# Mutations in a minibinder against flavodoxin

The target is a flavodoxin from Planococcaceae, a member of a family of small electron carriers that use a flavin cofactor.

Target sequence: MLQVLILYTSSTGHTEEIADLLEKQLDSRMCKVTSENFEMGDMETRHLLQFDGILFGTYTYDDGDLPFETDIFCDTLRTVDLTGKVVGVFGSGDTAYEQFCSAVDLMKMEFTQQNAQVIQHSVKIDLSPDTQEDLQSIKKLADEFQQTTLNLISLKETGNV

Starting binder, 94 residues: MPDREEEEELYEEVRELLDTPDDMDGDFREILREFFEAFREILEFARDDPEERREFLARAIQRYYRRLKRTSKDDSDVELFKKIAIRMFRYIAR

This is the structural model for those sequences.
């Protein structure tokens, strides 16, 4: 069974809604999902390493910067080597602001710098996930993440990593 | 609500930082002073509502952190703010 972490922070609940939908899209016969809402400074680096894949969610604050708690997470992340791990990134924002969901893009870069295999497709939702396009984007991330994680674990088991 | 001893220790620590002359960048000192005053106000008006305390402090942290990031030339000031903010948040989240 794939060990999956859905790790997110949410201010108004919008990022949590995406996390819940992602969990519902993952095949429960294939994935054992742990879903965690993180707060300031409570993540240990070894926790990330227990999982085969991580779906990471953050909101974007109104000026396009990372939320404080996400920036604190980055300090922890920079001490971790994620070689052999798959990461997908998602988040919510508000299209009223010029830098829509820029925290999602920043976190893709941060995870890439730590050697994760980052799924190219990311989920960026305006407020709540309530359109057909939103649901299709969520399904795409979940499907690609699950398949990529399965493929990578299969390579490790055959010694072809 | 966390106990009074921890609250008083936090206040003393921050007050000592603010009272130390010329060791701290003036912009950072002003940010820290305003942030500390906001924290005290939150404790007064939301003393009996932990969810409200958490919400207001999280927004205050974001506001002052962004101002700090735009004006700071010293990573040590940013790191100090992070430590203080985390400690304040843990204090009120209990």
């Amino acid at each position: 069974m794939l060990q999956v972490l859905i790790l997110y922070t949410s201010s108004t609940g919008h990022t949590e809604e995406i996390a819940d939908l992602l969990e519902k899209q993952l095949d429960s016969r294939m994935c054992k999902v742990t879903s965690e809402n993180f707060e300031m400074g409570d993540m240990e680096t070894r926790h990330l390493l227990q999982f085969d894949g991580i779906l990471f969610g953050t909101y974007t604050y109104d000026d396009g910067d990372l939320p404080f708690e996400t920036d604190i997470f980055c300090d922890t992340l920079r001490t971790v080597d994620l070689t052999g791990k798959v990461v997908g990134v998602f988040g919510s924002g508000d299209t009223a602001y010029e830098q829509f969901c820029s925290a999602v893009d920043l976190m893709k870069m941060e995870f890439t710098q730590q050697n994760a295999q980052v799924i190219q497709h990311s989920v960026k939702i305006d407020l709540s996930p309530d359109t057909q396009e939103d649901l299709q984007s969520i399904k795409k991330l979940a499907d690609e993440f699950q398949q990529t994680t399965l493929n990578l674990i299969s390579l490790k088991e055959t010694g072809n990593v | 609500m966390p106990d009074r001893e921890e609250e008083e220790e936090l206040y003393e620590e921050v007050r000592e930082l603010l009272d130390t002359p010329d060791d701290m960048d003036g912009d950072f000192r002003e940010i820290l002073r305003e942030f500390f005053e906001a924290f005290r106000e939150i404790l007064e008006f939301a003393r009996d509502d932990p969810e409200e305390r958490r919400e207001f402090l999280a927004r205050a942290i974001q506001r002052y952190y962004r101002r700090l990031k735009r004006t700071s030339k010293d990573d040590s000031d940013v790191e100090l703010f992070k430590k203080i903010a985390i400690r304040m948040f843990r204090y009120i989240a209990r």

The site on the target combines a helical stretch carrying F68, E69, D71, I72 and D75 with the strand residue Y59 and loops around M40 and Y61. It offers hydrophobic side chains among many acidic ones, and the starting binder meets it with helices 3 and 4.

None of these binders has been made or assayed, so all structures and effects on binding are computed. Each variant is compared with the parent, meaning the best design so far. Below, target residues are labelled as such, and all others belong to the binder.

1. R66K/F89V changes an arginine on helix 3 that lies against target Y61 and pairs with target D62 and D63, and a phenylalanine on helix 4 that rests on target M40. The calculation is indifferent, and the starting design remains the parent. Both replacements keep their packing partners, but K66 pairs only with target D62. Q62 also loses its hydrogen bonds to the target and R70 its salt bridge; the contacts do not explain why this costs so little.

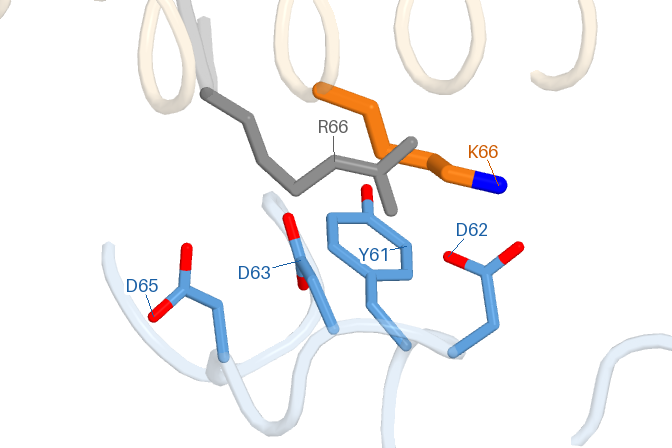
R66K beside target Y61, D62, D63 and D65, with the old side chain gray, the new one orange and target residues blue. Dashes in these pictures mark polar contacts in a single prediction; a bond that most other predictions lack is treated as absent in the text.

2. A58H/F89W enlarges an alanine on helix 3 that has no stable target contact, along with the phenylalanine on target M40. The pair is computed to be favorable and becomes the parent. Both new rings lie against target M40, and H58 hydrogen-bonds to target Y59 and E69. These added bonds are a plausible source of the gain, although neither mutation is tried alone.

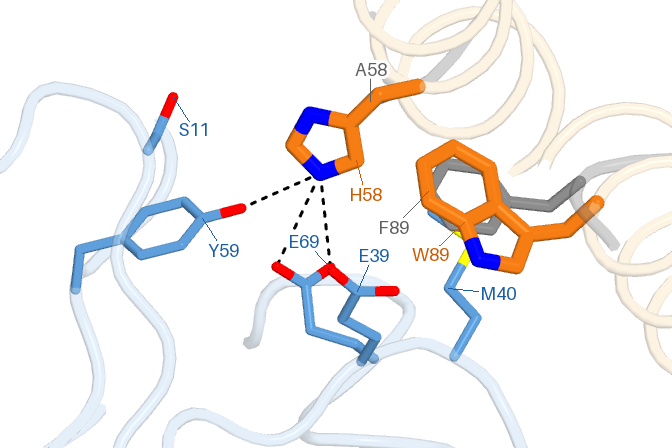
A58H/F89W with target S11, E39, M40, Y59 and E69.

3. E79Q neutralizes a glutamate on helix 4 that sits near the like charge of target D75. It is predicted to be harmless but brings no gain, and is not kept. Q79 only grazes target D75, suggesting that the original repulsion matters little.

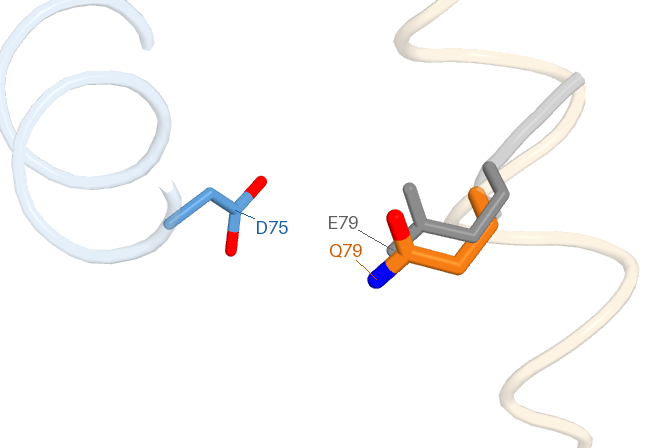
E79Q next to target D75.

4. K82F/W89M replaces two residues on helix 4: the lysine that lies across target F68 and I72 and pairs with target D75, and the tryptophan on target M40. The calculation strongly disfavors this variant. It cannot be placed reliably on the target, so its contacts are unknown. Phenylalanine cannot form the salt bridge, but either mutation could contribute.

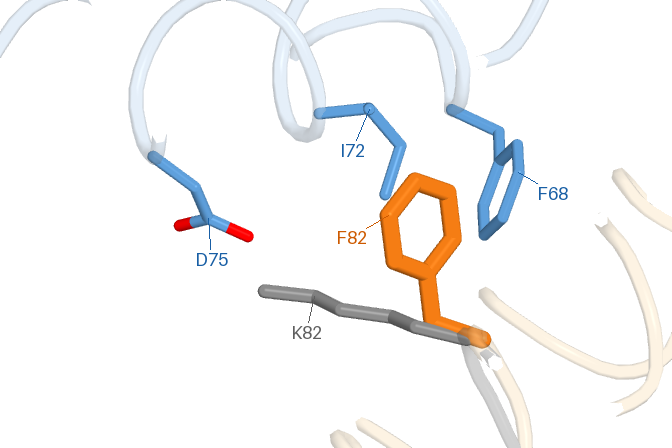
K82F, overlaid on the parent's pose, with target F68, I72 and D75.

5. Q62F puts an aromatic ring on helix 3 where glutamine contacts target Y61 and F68 and hydrogen-bonds to target E69 and the target F68 backbone. The result is a predicted loss. F62 retains only the contact with target Y61, which suggests that nonpolar packing cannot stand in for the amide's hydrogen bonds.

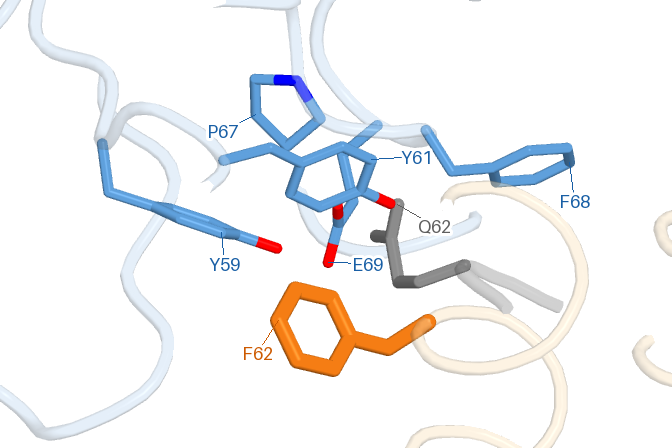
Q62F among target Y59, Y61, P67, F68 and E69.

6. Q62N shortens the same glutamine, with its bonds to target F68 and E69, by one methylene. This is expected to enhance affinity and is carried forward. N62 keeps both hydrogen bonds and adds one to target Y61. Elsewhere, H58 reaches target S11 and W89 reaches target E39, while R90 loses its bond to the target G41 backbone. The shorter amide may let the binder seat more snugly.

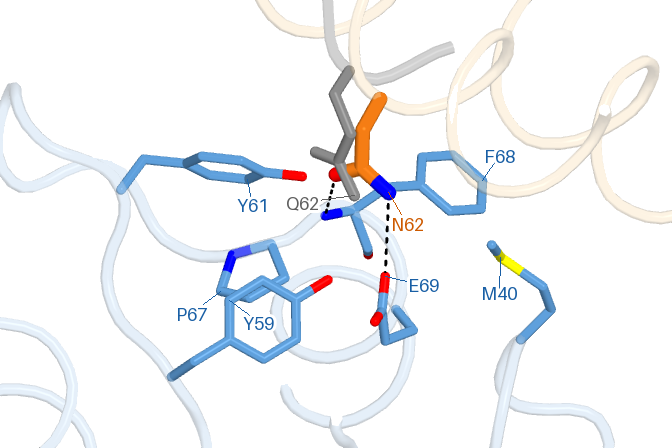
Q62N with target M40, Y59, Y61, P67, F68 and E69.

7. Y65K/W89E exchanges two aromatics for charged residues. Y65, on helix 3, lies against target F68 and D71 and hydrogen-bonds to the latter, while W89 covers target E39 and M40. A large predicted loss follows, with no dependable binding arrangement. Removing both rings probably sacrifices packing, and E89 may repel target E39, but the effects cannot be separated.

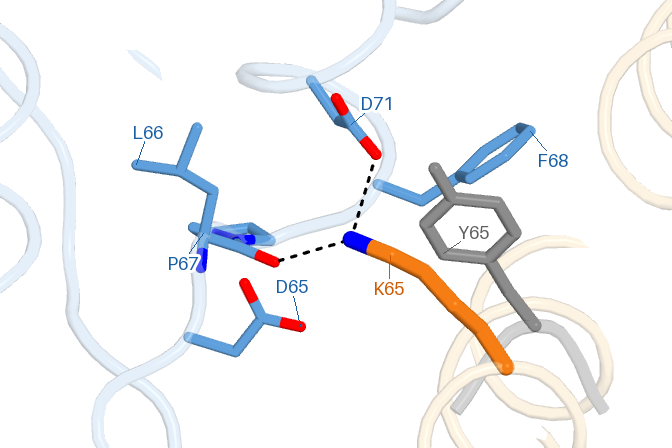
Y65K with target D65, L66, P67, F68 and D71.

8. K82A trims the lysine that spans target F68, I72 and D75. The mutation is predicted to be harmful. A82 touches only target F68, and I86 loses its contact with target I72. Lysine appears to serve twice here, with its hydrocarbon stem on the nonpolar patch and its charged tip at the aspartate.

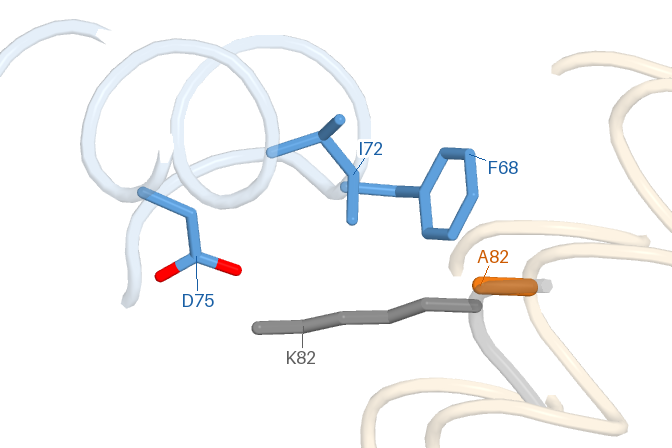
K82A facing target F68, I72 and D75.

9. Y65W/K82H alters the tyrosine on target F68 and D71 together with the lysine paired to target D75. The combination is computed to be unfavorable. W65 keeps the tyrosine's contacts and adds target I72. H82 touches target I72 and bonds to the target M40 backbone but forms no salt bridge, and the contacts of H58 and N62 rearrange. Losing the lysine may be the cost, as in variant 8, which leaves the merit of W65 unresolved.

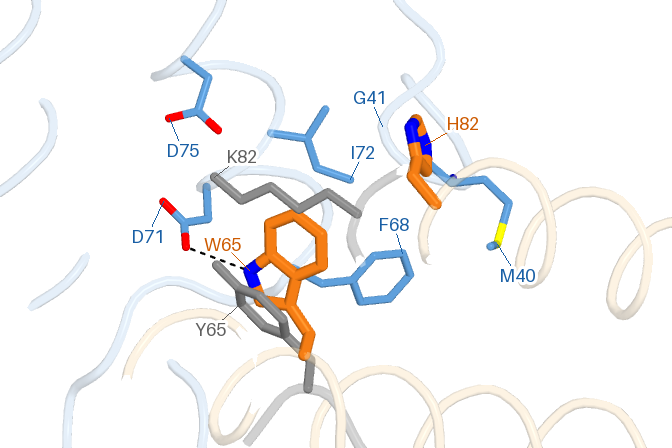
Y65W/K82H with target M40, G41, F68, D71, I72 and D75.

10. R47P/W89Y changes a loop arginine with no lasting target contact and the tryptophan on target E39 and M40. The variant is expected to reduce affinity. Y89 keeps both partners and even hydrogen-bonds to target E39, while P47 stays off the interface, so the contacts give no clear explanation. Either the smaller ring or strain from the proline could be responsible.

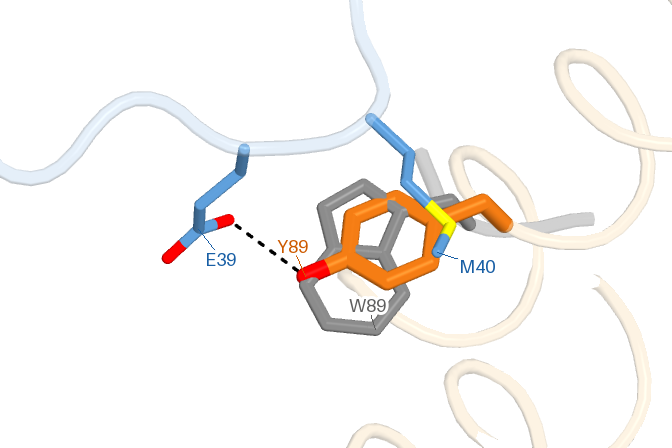
W89Y beside target E39 and M40.

11. R66W substitutes a large neutral ring for the arginine that contacts target Y61 and pairs with target D62 and D63. The calculation disfavors it. W66 lies against target Y61, D65 and L66 and bonds to the target L66 backbone, but the salt bridges disappear, as does the bond from N62 to target Y61. With a ring this bulky, the new contacts apparently do not repay those losses.

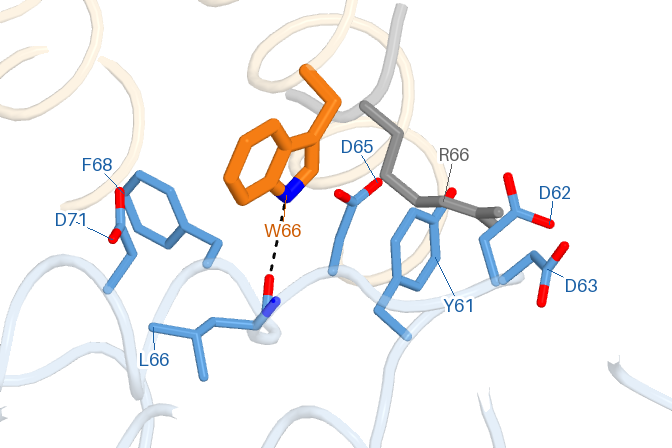
R66W with target Y61, D62, D63, D65, L66, F68 and D71.

12. N62L/R90G removes the amide bonded to target Y61, F68 and E69, plus an arginine on helix 4 that just brushes target D42. The predicted loss is large. L62 contacts target Y61 and F68 but hydrogen-bonds only through its own backbone, to target Y61, and G90 has no stable contact. In light of Q62F, the missing amide is a likely cause, though glycine may also weaken helix 4.

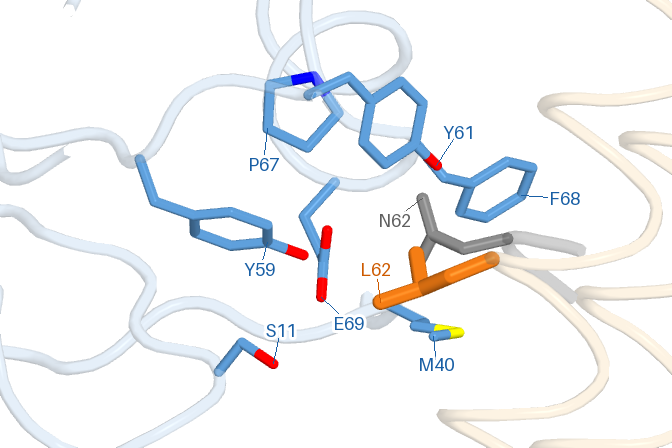
N62L among target S11, M40, Y59, Y61, P67, F68 and E69.

13. Y65T keeps a hydroxyl but drops the ring that lies against target F68 and D71. It is computed to be highly unfavorable. T65 still touches target F68 but no longer reaches target D71. F81 loses target F68 and H58 loses target S11, and a new salt bridge from K82 to target D71 does not compensate. The ring probably both fills space and delivers the hydroxyl to its partner.

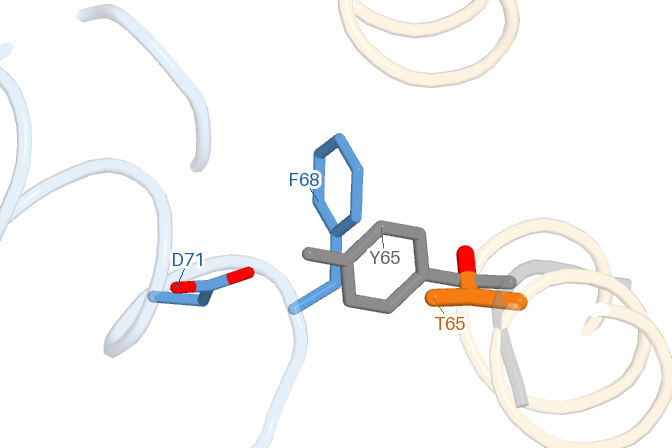
Y65T facing target F68 and D71.

14. K82Y places tyrosine where lysine covers target F68 and I72 and pairs with target D75. Affinity is expected to fall sharply, and no reliable complex emerges. Since alanine costs less at this position, a bulky ring probably adds a poor fit to the loss of charge.

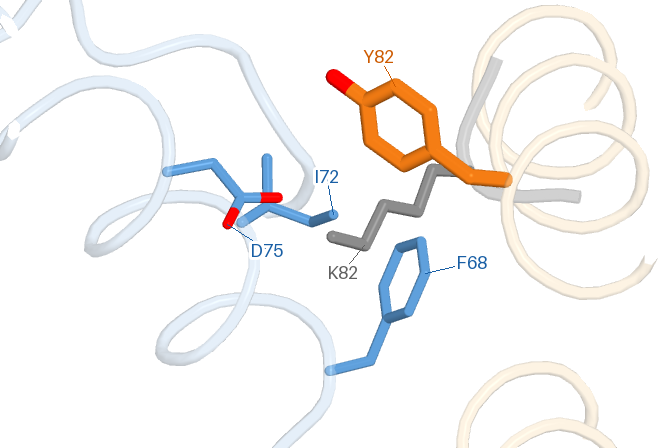
K82Y with target F68, I72 and D75.

15. R66H/I92V changes the arginine at target Y61, D62 and D63, and an isoleucine on helix 4 without a stable target contact. The pair is predicted to be helpful and becomes the parent. H66 lies against target Y61, D65 and P67 and bonds to the target L66 backbone, while V92 remains off the interface. As with R66W, the salt bridges and the bond from N62 to target Y61 are lost. The smaller ring may fit this loop better than tryptophan, although a contribution from I92V cannot be excluded.

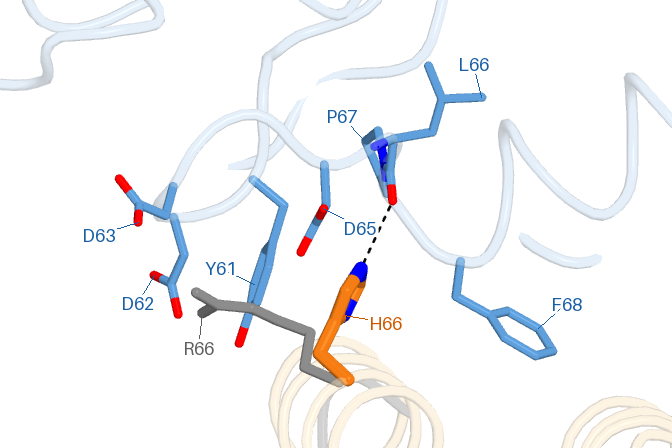
R66H with target Y61, D62, D63, D65, L66, P67 and F68.

16. E55A/R63I removes two charges from helix 3, where E55 has no persistent target contact and R63 only skims target Y61. The predicted effect is neutral, and the parent stays. A55 and I63 are just as peripheral, which probably explains the tolerance.

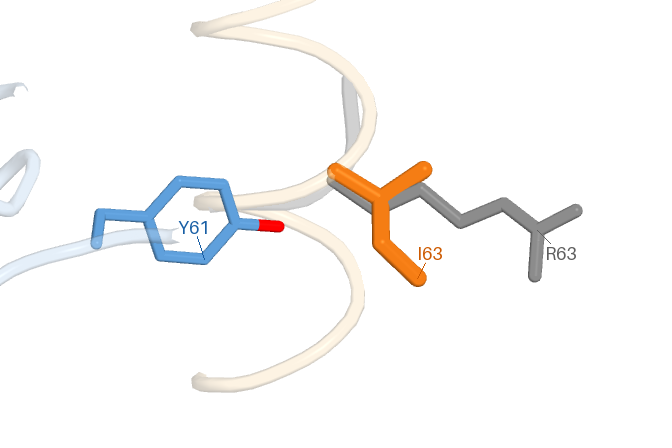
R63I near target Y61.

17. R29L/L43I alters two residues on helix 2, neither of which engages the target. The calculation shows no real preference, and the mutations are not kept. Their replacements make no stable target contact either, consistent with this helix lying outside the interface.

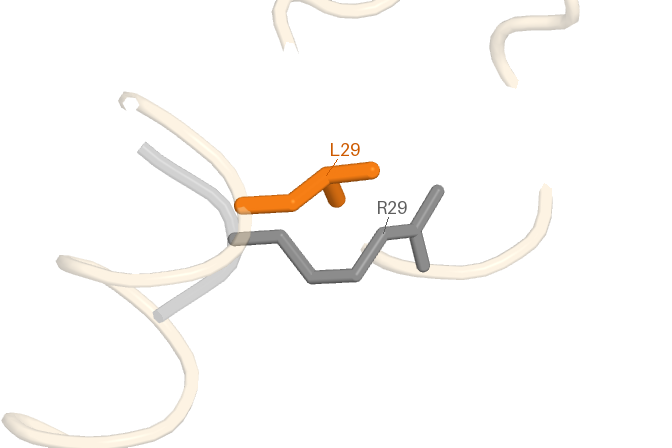
R29L, with no target residue near enough to be drawn.

The best design overall is variant 15, which carries A58H/Q62N/R66H/F89W/I92V. The calculation strongly favors it over the starting binder and predicts its interface with confidence.

Final sequence: MPDREEEEELYEEVRELLDTPDDMDGDFREILREFFEAFREILEFARDDPEERREFLHRAINRYYHRLKRTSKDDSDVELFKKIAIRMWRYVAR

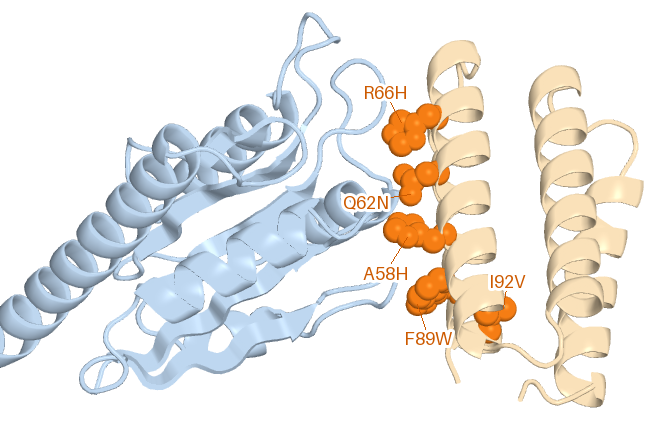
The final complex, with the target pale blue, the binder pale orange and side chains that differ from the start as orange spheres.

The predictions favor a binder that surrounds target F68 with nonpolar surface and places specific polar groups around that core. I61, Y65, F81, K82, A85 and I86 supply the packing, while K69, K82 and R90 pair with target D71, D75 and D42, respectively. Single mutations give the clearest preferences: a short amide at 62 to bond with target E69 and the target F68 backbone, a tyrosine at 65 to span target F68 and D71, and a lysine at 82 for both packing and charge. Histidine at 58 by target Y59 and E69, histidine at 66 against the target loop, and tryptophan at 89 over target M40 are also favored, though only on the evidence of paired mutations.

The predictions argue against a nonpolar residue at 62, a small one at 65, tryptophan at 66, and truncation or an aromatic ring at 82. Neutralizing E79 or changing the peripheral positions 29, 43, 55 and 63 brings no computed benefit in the forms tried.